# Variants of an antibody Fv against a bacterial DUF488 domain-containing protein

The target was a bacterial DUF488 domain-containing protein: MITTSYYAQEKKIKNPVAISQQKYRWGTKSREYKKLAPPMYLVDYWKKGSITVEQYTEEYYRVVLSKLNPQEVLDEIIRIFGDDATLLCFEKAGEFCHRRLVAEWIEKGTGVEVPELQF

The starting Fv, with VH and VL each numbered sequentially, was: VH: EVQLVQSGAEVKKPGESLKISCKGSGYTFTDYWIGWVRQMPGKGLEWMGMINPENGVTRYSPSFQGQVTISADKSITTAYLQWSSLKASDTAMYYCARRDLLIAKKWSAPWGQGTLVTVSS VL: DIVMTQTPLSSPVTLGQPASISCRSSQSLVGMNGTYSLSWLQQRPGQPPRLLIYKASNRASGVPDRFSGSGAGTDFTLKISRVEAEDVGVYYCMQRLQGTTTFGGGTKVEIK

Computed backbone of the complex, before any changes:
Amino acid sequence: MITTSYYAQEKKIKNPVAISQQKYRWGTKSREYKKLAPPMYLVDYWKKGSITVEQYTEEYYRVVLSKLNPQEVLDEIIRIFGDDATLLCFEKAGEFCHRRLVAEWIEKGTGVEVPELQF
Amino acid sequence: EVQLVQSGAEVKKPGESLKISCKGSGYTFTDYWIGWVRQMPGKGLEWMGMINPENGVTRYSPSFQGQVTISADKSITTAYLQWSSLKASDTAMYYCARRDLLIAKKWSAPWGQGTLVTVSS
Amino acid sequence: DIVMTQTPLSSPVTLGQPASISCRSSQSLVGMNGTYSLSWLQQRPGQPPRLLIYKASNRASGVPDRFSGSGAGTDFTLKISRVEAEDVGVYYCMQRLQGTTTFGGGTKVEIK
């Protein structure tokens, strides 16, 4: 089952797959799926507090998700990483992160649930 | 205001075709999968399959794969369940239901009122 | 497919007394710490099913707080703290893991 989580939980995760532009600075075991990574300018705007969640969401859909097919992405993740991959980004559970947008996008497109791991 | 309204009861003979409908209103139809559920007289619920009305993708229960066709016409916000050749064992109540996303904080998960299909010679 | 087993088949209950319904799945319905894909439906006589509980423990809108859901792994429970006449009907557990759905066999709650 494909799931989502964040880097601070990486040690507890069997099969971590990063969907951020860069791995955690000291990231150890995560492999990468860069097709879902936000572009650097969007990351910069978010870090600087220059855009809202709504503006980030609209831009991320426009430049990343709208160019992809959710079933093809799901199939590719399973083929490359396995059906137990956990998609990671930096923000803690309860904070906004594009991993939540990806989870919603996959479920809407494929009917497959992508839950957030809880510890 | 969210509603799923199904077509009326049907009385059919074995071998006849049938297409029943489920019309959604009060929400964005293409944002949600629509599932179909059979309930034979005096029995429990059986999931038949579901459809994504945006792109027409279907998923079927193994028990119903090849036995029915699920389709949708998003221009009229309607999902369909269809048989090419009815059997007496198809006599049942059929429900449609909207599938809320796991990630959604609150679910309503509305059900249609049901369509009774009676197949007898 | 994931098999859902409900007990009891029938639960006759004195008005105002509690009822408890169990559901067991043939494989885990939850990740390590999260609950997902387990719902409870209520079907009153002559009516369509309606959502009662979702994600194992969340009450749907308009569902009284005498209904509660709990469980983890493969074992889940629906409780009605004080059964009322309007609670008569059949209750189903439901899972939808990985896009497919299966139901439990149902539990009939009736007033004795």

All structures and binding outcomes were computed predictions, and none was measured.

1. The first mutant changed VH Arg59 to Thr in CDR-H2. The starting design could not be placed reliably on the target, so the arginine's contacts were unknown. Predicted binding went down, and the starting Fv remained the working design. The mutant could not be placed either, leaving the loss of length or positive charge as only a possible cause.

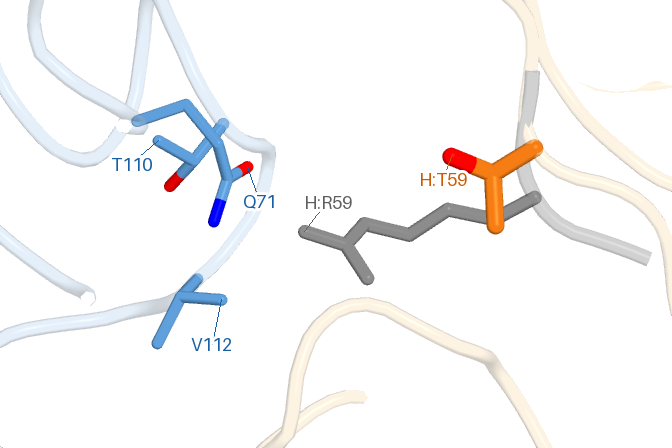
VH Arg59 to Thr near target Gln71, Thr110 and Val112, with the old side chain gray, the new one orange and target residues blue. Here and below, any dashes link polar atoms that lie close in one sampled model; some don't hold up in repeat predictions, and the text doesn't count them.

2. VL Arg96 to Gln altered a CDR-L3 residue whose partners were likewise undefined. With this edit applied, contact with the target was expected to weaken, and Arg96 was retained. No dependable complex emerged, but glutamine is polar and neutral, so the charge may have mattered.

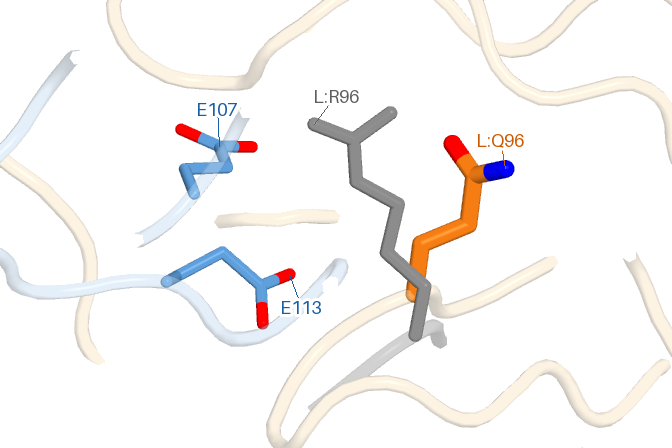
VL Arg96 to Gln near target Glu107 and Glu113.

3. VH Arg59 to Pro returned to CDR-H2, still without known contacts. Modelled binding after the edit was tentatively reduced, and proline was set aside. The binding geometry remained uncertain. Proline can distort a strand, but because threonine had also fared worse, removal of the arginine was the simpler explanation.

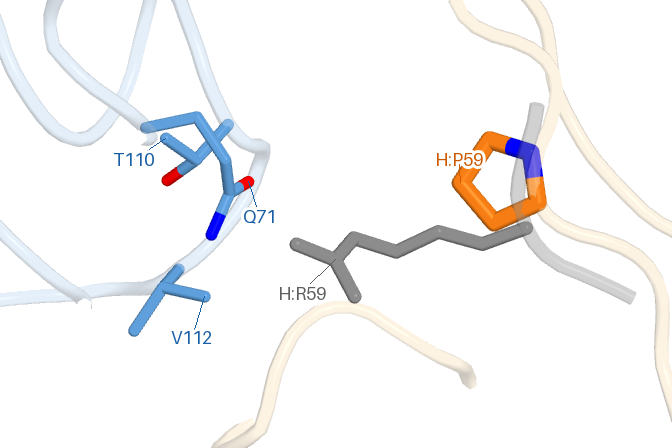
VH Arg59 to Pro near target Gln71, Thr110 and Val112.

4. This mutant combined VL Asn33 to Glu in CDR-L1 with VL Gln98 to Asn in CDR-L3, two sites without assignable contacts. According to the prediction, the pair made the Fv better at holding the target, and it became the working design. The complex was now well defined, although VL Glu33 only grazed target Gln118 and Phe119, and VL Asn98 scarcely reached target Met1 and Val112. Such marginal contacts did not explain the gain, and neither edit could be credited alone.

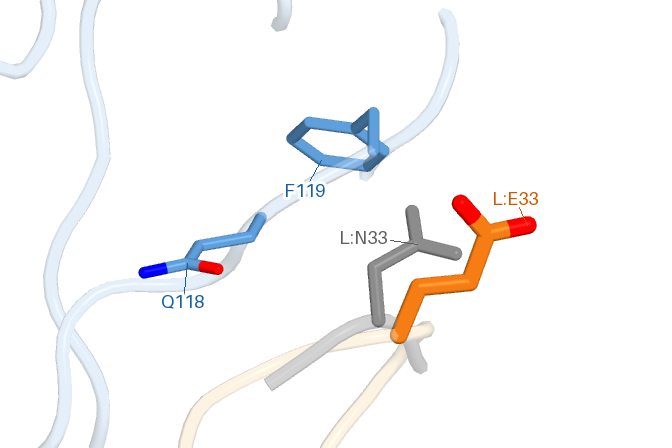
VL Asn33 to Glu near target Gln118 and Phe119.

5. VH Leu101 to Val and VH Leu102 to Gly were made together in CDR-H3. Leu101 had rested against target Glu107 and Lys108, while Leu102 had lain against target Glu113 and Pro115 and hydrogen-bonded through its backbone to Glu107. Given these edits, the model expected diminished binding, and both leucines stayed. The mutant had no reliable placement, plausibly because the smaller residues offered less packing surface and glycine loosened the loop.

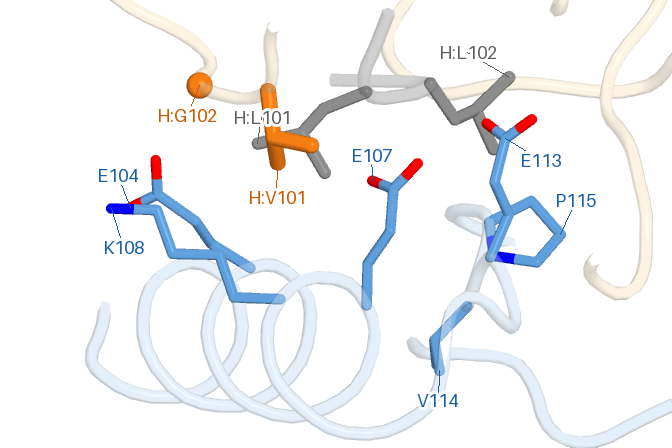
VH Leu101 to Val and Leu102 to Gly near target Glu107, Lys108, Glu113 and Pro115.

6. VH Trp33 to Tyr in CDR-H1 was paired with VH Arg59 to Thr. Trp33 had hydrogen-bonded to the target backbone at Lys108 and covered Thr110 and Gly111, and Arg59 had bonded to the backbone of Thr110. In brief, the predicted result was far worse, and neither edit was kept. New contacts could not be assigned. Thr59 had already been unfavorable alone and was probably too short to preserve its bond, so the contribution of tyrosine remained unclear.

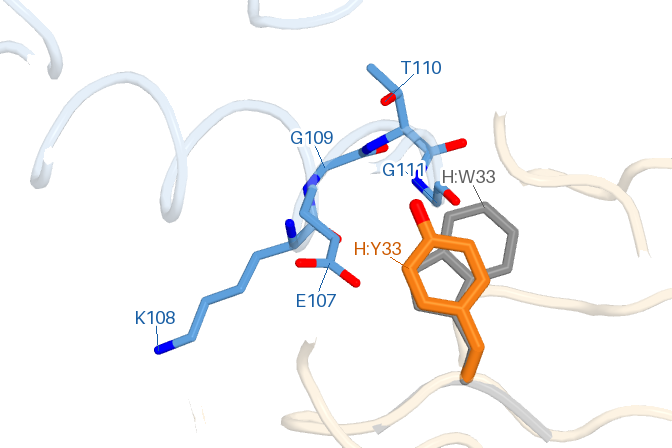
VH Trp33 to Tyr, overlaid on the earlier design's pose, near target Glu107 through Gly111.

7. VL Gly31 to Tyr changed a CDR-L1 residue that had only brushed target Leu117. Predicted binding went up sharply, and the mutant became the working design. Tyr31 hydrogen-bonded to target Arg100, lay against Arg100, Glu113, Val114 and Pro115, and formed a backbone-to-backbone hydrogen bond with Glu116. Elsewhere, VH Asn55 gained a bond to the backbone of target Gly109 and VL Val30 met target Gln118, while VH Leu102 left target Pro115. The ring probably filled space that glycine had left empty, with its hydroxyl providing a polar anchor.

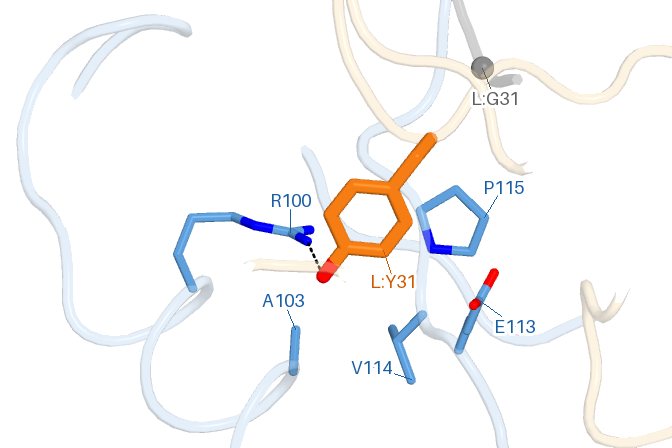
VL Gly31 to Tyr, with the old binder overlaid on the new pose, near target Arg100, Glu113, Val114 and Pro115.

8. VH Asn52 to Ser in CDR-H2 accompanied VL Tyr31 to Asp. Asn52 had hydrogen-bonded to the backbone of target Lys108, and Tyr31 had bridged target Arg100 and the stretch from Glu113 to Glu116. With both applied, the interaction was expected to weaken greatly, and the working design stood. No trustworthy complex was obtained. Serine may have fallen short of the backbone, while aspartate removed the ring and could have repelled target Glu113.

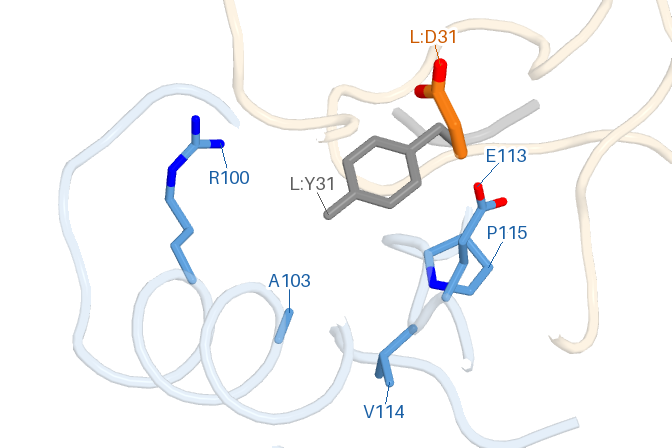
VL Tyr31 to Asp near target Arg100, Glu113, Val114 and Pro115.

9. VH Asp31 to Ala in CDR-H1 was combined with VL Tyr31 to Asn. The aspartate had hardly met target Lys108, whereas the tyrosine had engaged target Arg100 and Glu113 through Glu116. Binding afterwards was, on the model's estimate, much reduced, and both edits were dropped. The mutant's orientation was unresolved. Loss of the ring seemed the likelier cause, although the alanine was not tested separately.

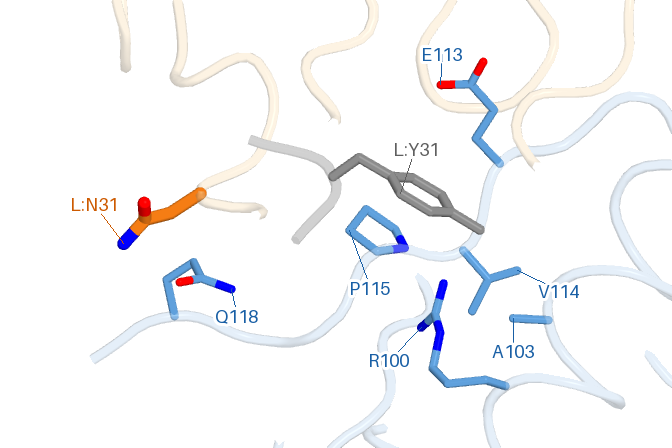
VL Tyr31 to Asn, overlaid on the earlier design's pose, near target Arg100 and Glu113 through Pro115.

10. VL Met32 to Tyr replaced a CDR-L1 residue in glancing contact with target Arg100, Glu116 and Gln118. According to the prediction, the Fv became worse at holding the target, so methionine stayed. Tyr32 hydrogen-bonded to the backbone of target Gly94 and pressed against Arg100 and Glu116. VH Arg59 gained contact with target Gly111, and the VL Gly99 backbone bonded to target Glu113. However, hydrogen bonds from VH Arg99 to the Gly111 backbone and from VL Ser37 to Glu113 disappeared, suggesting that accommodating the ring disturbed more valuable central interactions.

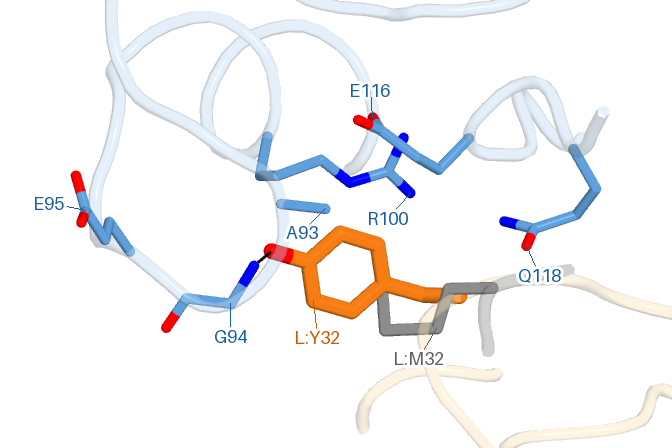
VL Met32 to Tyr near target Gly94, Arg100, Glu116 and Gln118.

11. VH Trp33 to Phe replaced the indole that had bonded to the target backbone at Lys108 and covered Thr110 and Gly111. Given this edit, the model expected improved binding, and it entered the working design. Phe33 lacked the hydrogen bond but sat against target Gly109, Thr110 and Gly111. VH Asn52 gained a bond to the Gly109 backbone, and VH Val57 reached target Gln71. The smaller ring may have let this glycine-rich turn settle closer to CDR-H2. Tyrosine had been tried only alongside another edit and offered no clean comparison.

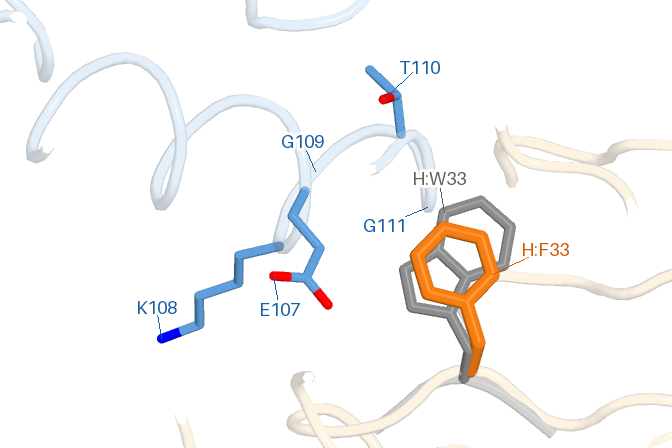
VH Trp33 to Phe near target Glu107 through Gly111.

12. VH Arg59 to Phe was joined by VH Arg99 to Tyr in CDR-H3. Arg59 had bonded to the backbone of target Thr110 and leaned on Val112, while Arg99 had bonded to the backbone of target Gly111 and formed a salt bridge with Glu113. Put briefly, the prediction was much worse, and both arginines were retained. The mutant could not be positioned with confidence. Neutral rings presumably could not replace flexible, charged donors facing carbonyls and a carboxylate, though the two losses were not separable.

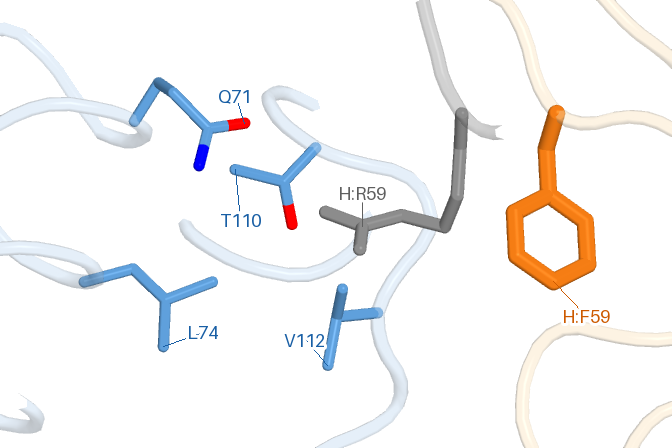
VH Arg59 to Phe near target Gln71, Leu74, Thr110 and Val112.

13. VH Asn55 to Val in CDR-H2 was made with VL Tyr31 to Ala. Asn55 had bonded to the backbone of target Gly109, and Tyr31 had bonded to target Arg100 and Glu116 while covering Glu113 through Pro115. Predicted binding went down steeply, and the mutant was discarded. Its interface was indeterminate. Either edit could have been responsible, since valine has no side-chain donor and alanine offers little packing surface.

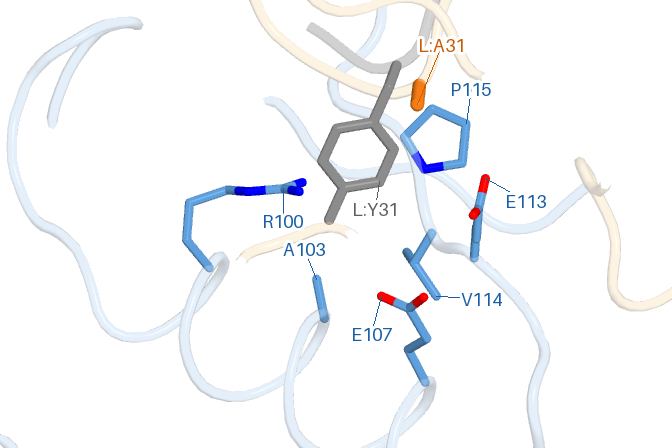
VL Tyr31 to Ala near target Arg100, Glu107 and Glu113 through Pro115.

14. VL Leu97 to Val and VL Gly99 to Thr both altered CDR-L3. Leu97 had nestled against target Met1 and Pro115, and Gly99 had skimmed target Gly111, Val112 and Glu113. With the pair applied, contact was expected to weaken markedly, and neither was carried forward. No clear binding mode remained. Valine may have lacked the necessary reach, and threonine may have crowded the interface or altered the loop's shape.

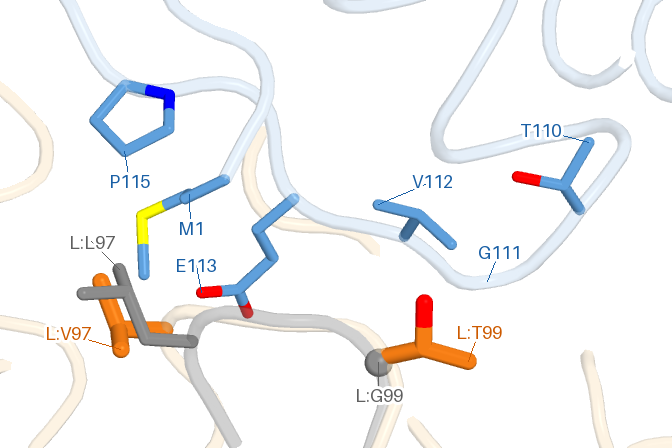
VL Leu97 to Val and Gly99 to Thr, overlaid on the earlier design's pose, near target Met1, Gly111, Glu113 and Pro115.

15. VL Asn98 to Ser shortened a side chain that had rested on target Met1. Modelled binding after the edit was, tentatively, about unchanged, and the working design kept asparagine. Ser98 made only faint contact with Met1, which suggested that this packing contributed little.

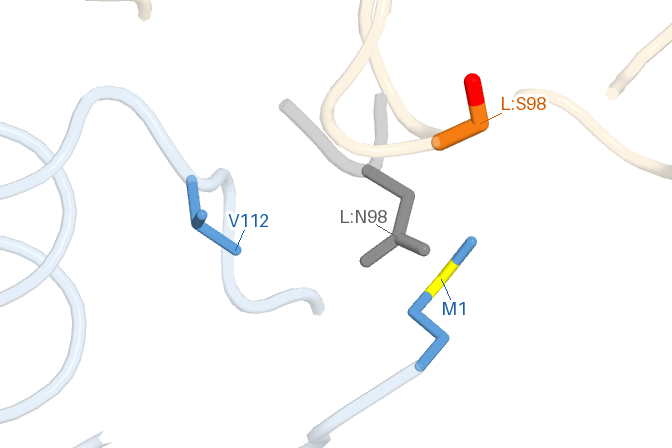
VL Asn98 to Ser near target Met1 and Val112.

16. VL Val30 to Trp and VL Asn98 to Asp replaced residues lying against target Gln118 and Met1, respectively. According to the prediction, the Fv held the target less well, and the edits were not adopted. Trp30 still met Gln118 and added a hydrogen bond to the backbone of target Glu116, while Asp98 only grazed Met1. VL Met32 gained contact with target Arg100, but VH Val57 lost target Gln71. The bulky ring may have shifted the Fv, or the added charge may have suited this glutamate-rich surface poorly.

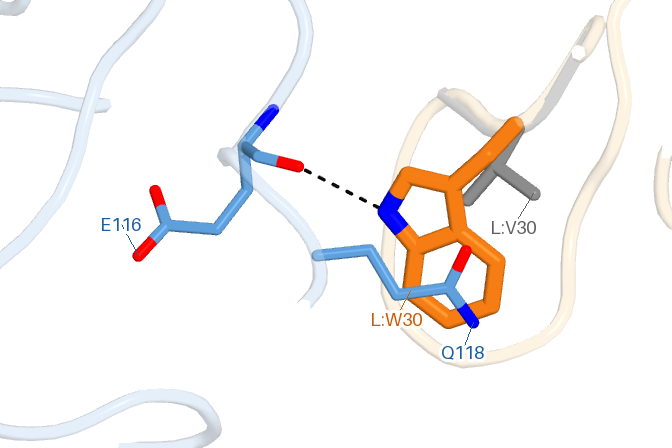
VL Val30 to Trp near target Glu116 and Gln118.

The best design overall was mutant 11, which carried VH Trp33 to Phe with VL Gly31 to Tyr, Asn33 to Glu and Gln98 to Asn. Its complex was confidently modelled, and its predicted binding was far better than that of the starting Fv.

Its sequence was: VH: EVQLVQSGAEVKKPGESLKISCKGSGYTFTDYFIGWVRQMPGKGLEWMGMINPENGVTRYSPSFQGQVTISADKSITTAYLQWSSLKASDTAMYYCARRDLLIAKKWSAPWGQGTLVTVSS VL: DIVMTQTPLSSPVTLGQPASISCRSSQSLVYMEGTYSLSWLQQRPGQPPRLLIYKASNRASGVPDRFSGSGAGTDFTLKISRVEAEDVGVYYCMQRLNGTTTFGGGTKVEIK

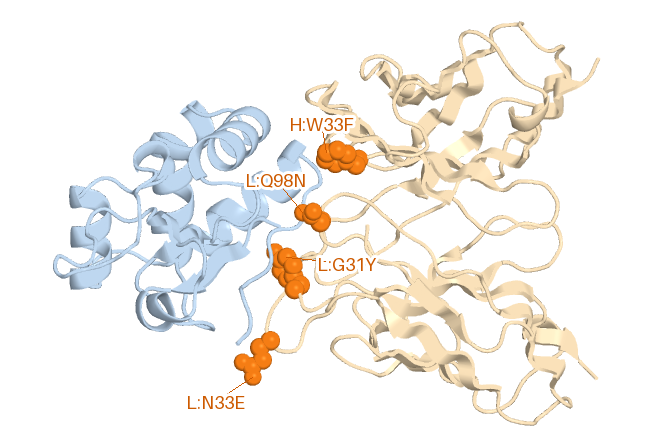
The final complex, with the target pale blue, the binder pale orange and side chains that differ from the start as orange spheres.

Taken together, the predictions favored a binder that followed the end of the target helix around Glu107 and the loop beyond it. The largest gain from a single edit came from tyrosine at VL 31, which spanned target Arg100 and Glu113 through Glu116. At VH 33, phenylalanine was preferred to tryptophan against the glycine-rich turn, where VH Asn52, Asn55, Arg59 and Arg99 supplied hydrogen bonds to the target backbone from Lys108 to Gly111. Positive charge suited the acidic residues, with VL Arg96 pairing with target Glu107 and Glu113, and VH Arg99 with Glu113. Leucines at VH 101, VH 102 and VL 97 provided the surrounding packing, whereas VL 98 accepted either asparagine or serine.

The predictions disfavored replacing these arginines, shortening the leucines or VH asparagines, and removing the VL 31 ring, although much of that evidence came from paired edits. They also argued against extra aromatic bulk at VL 32, and possibly VL 30, where new hydrogen bonds came with lost contacts elsewhere in the interface.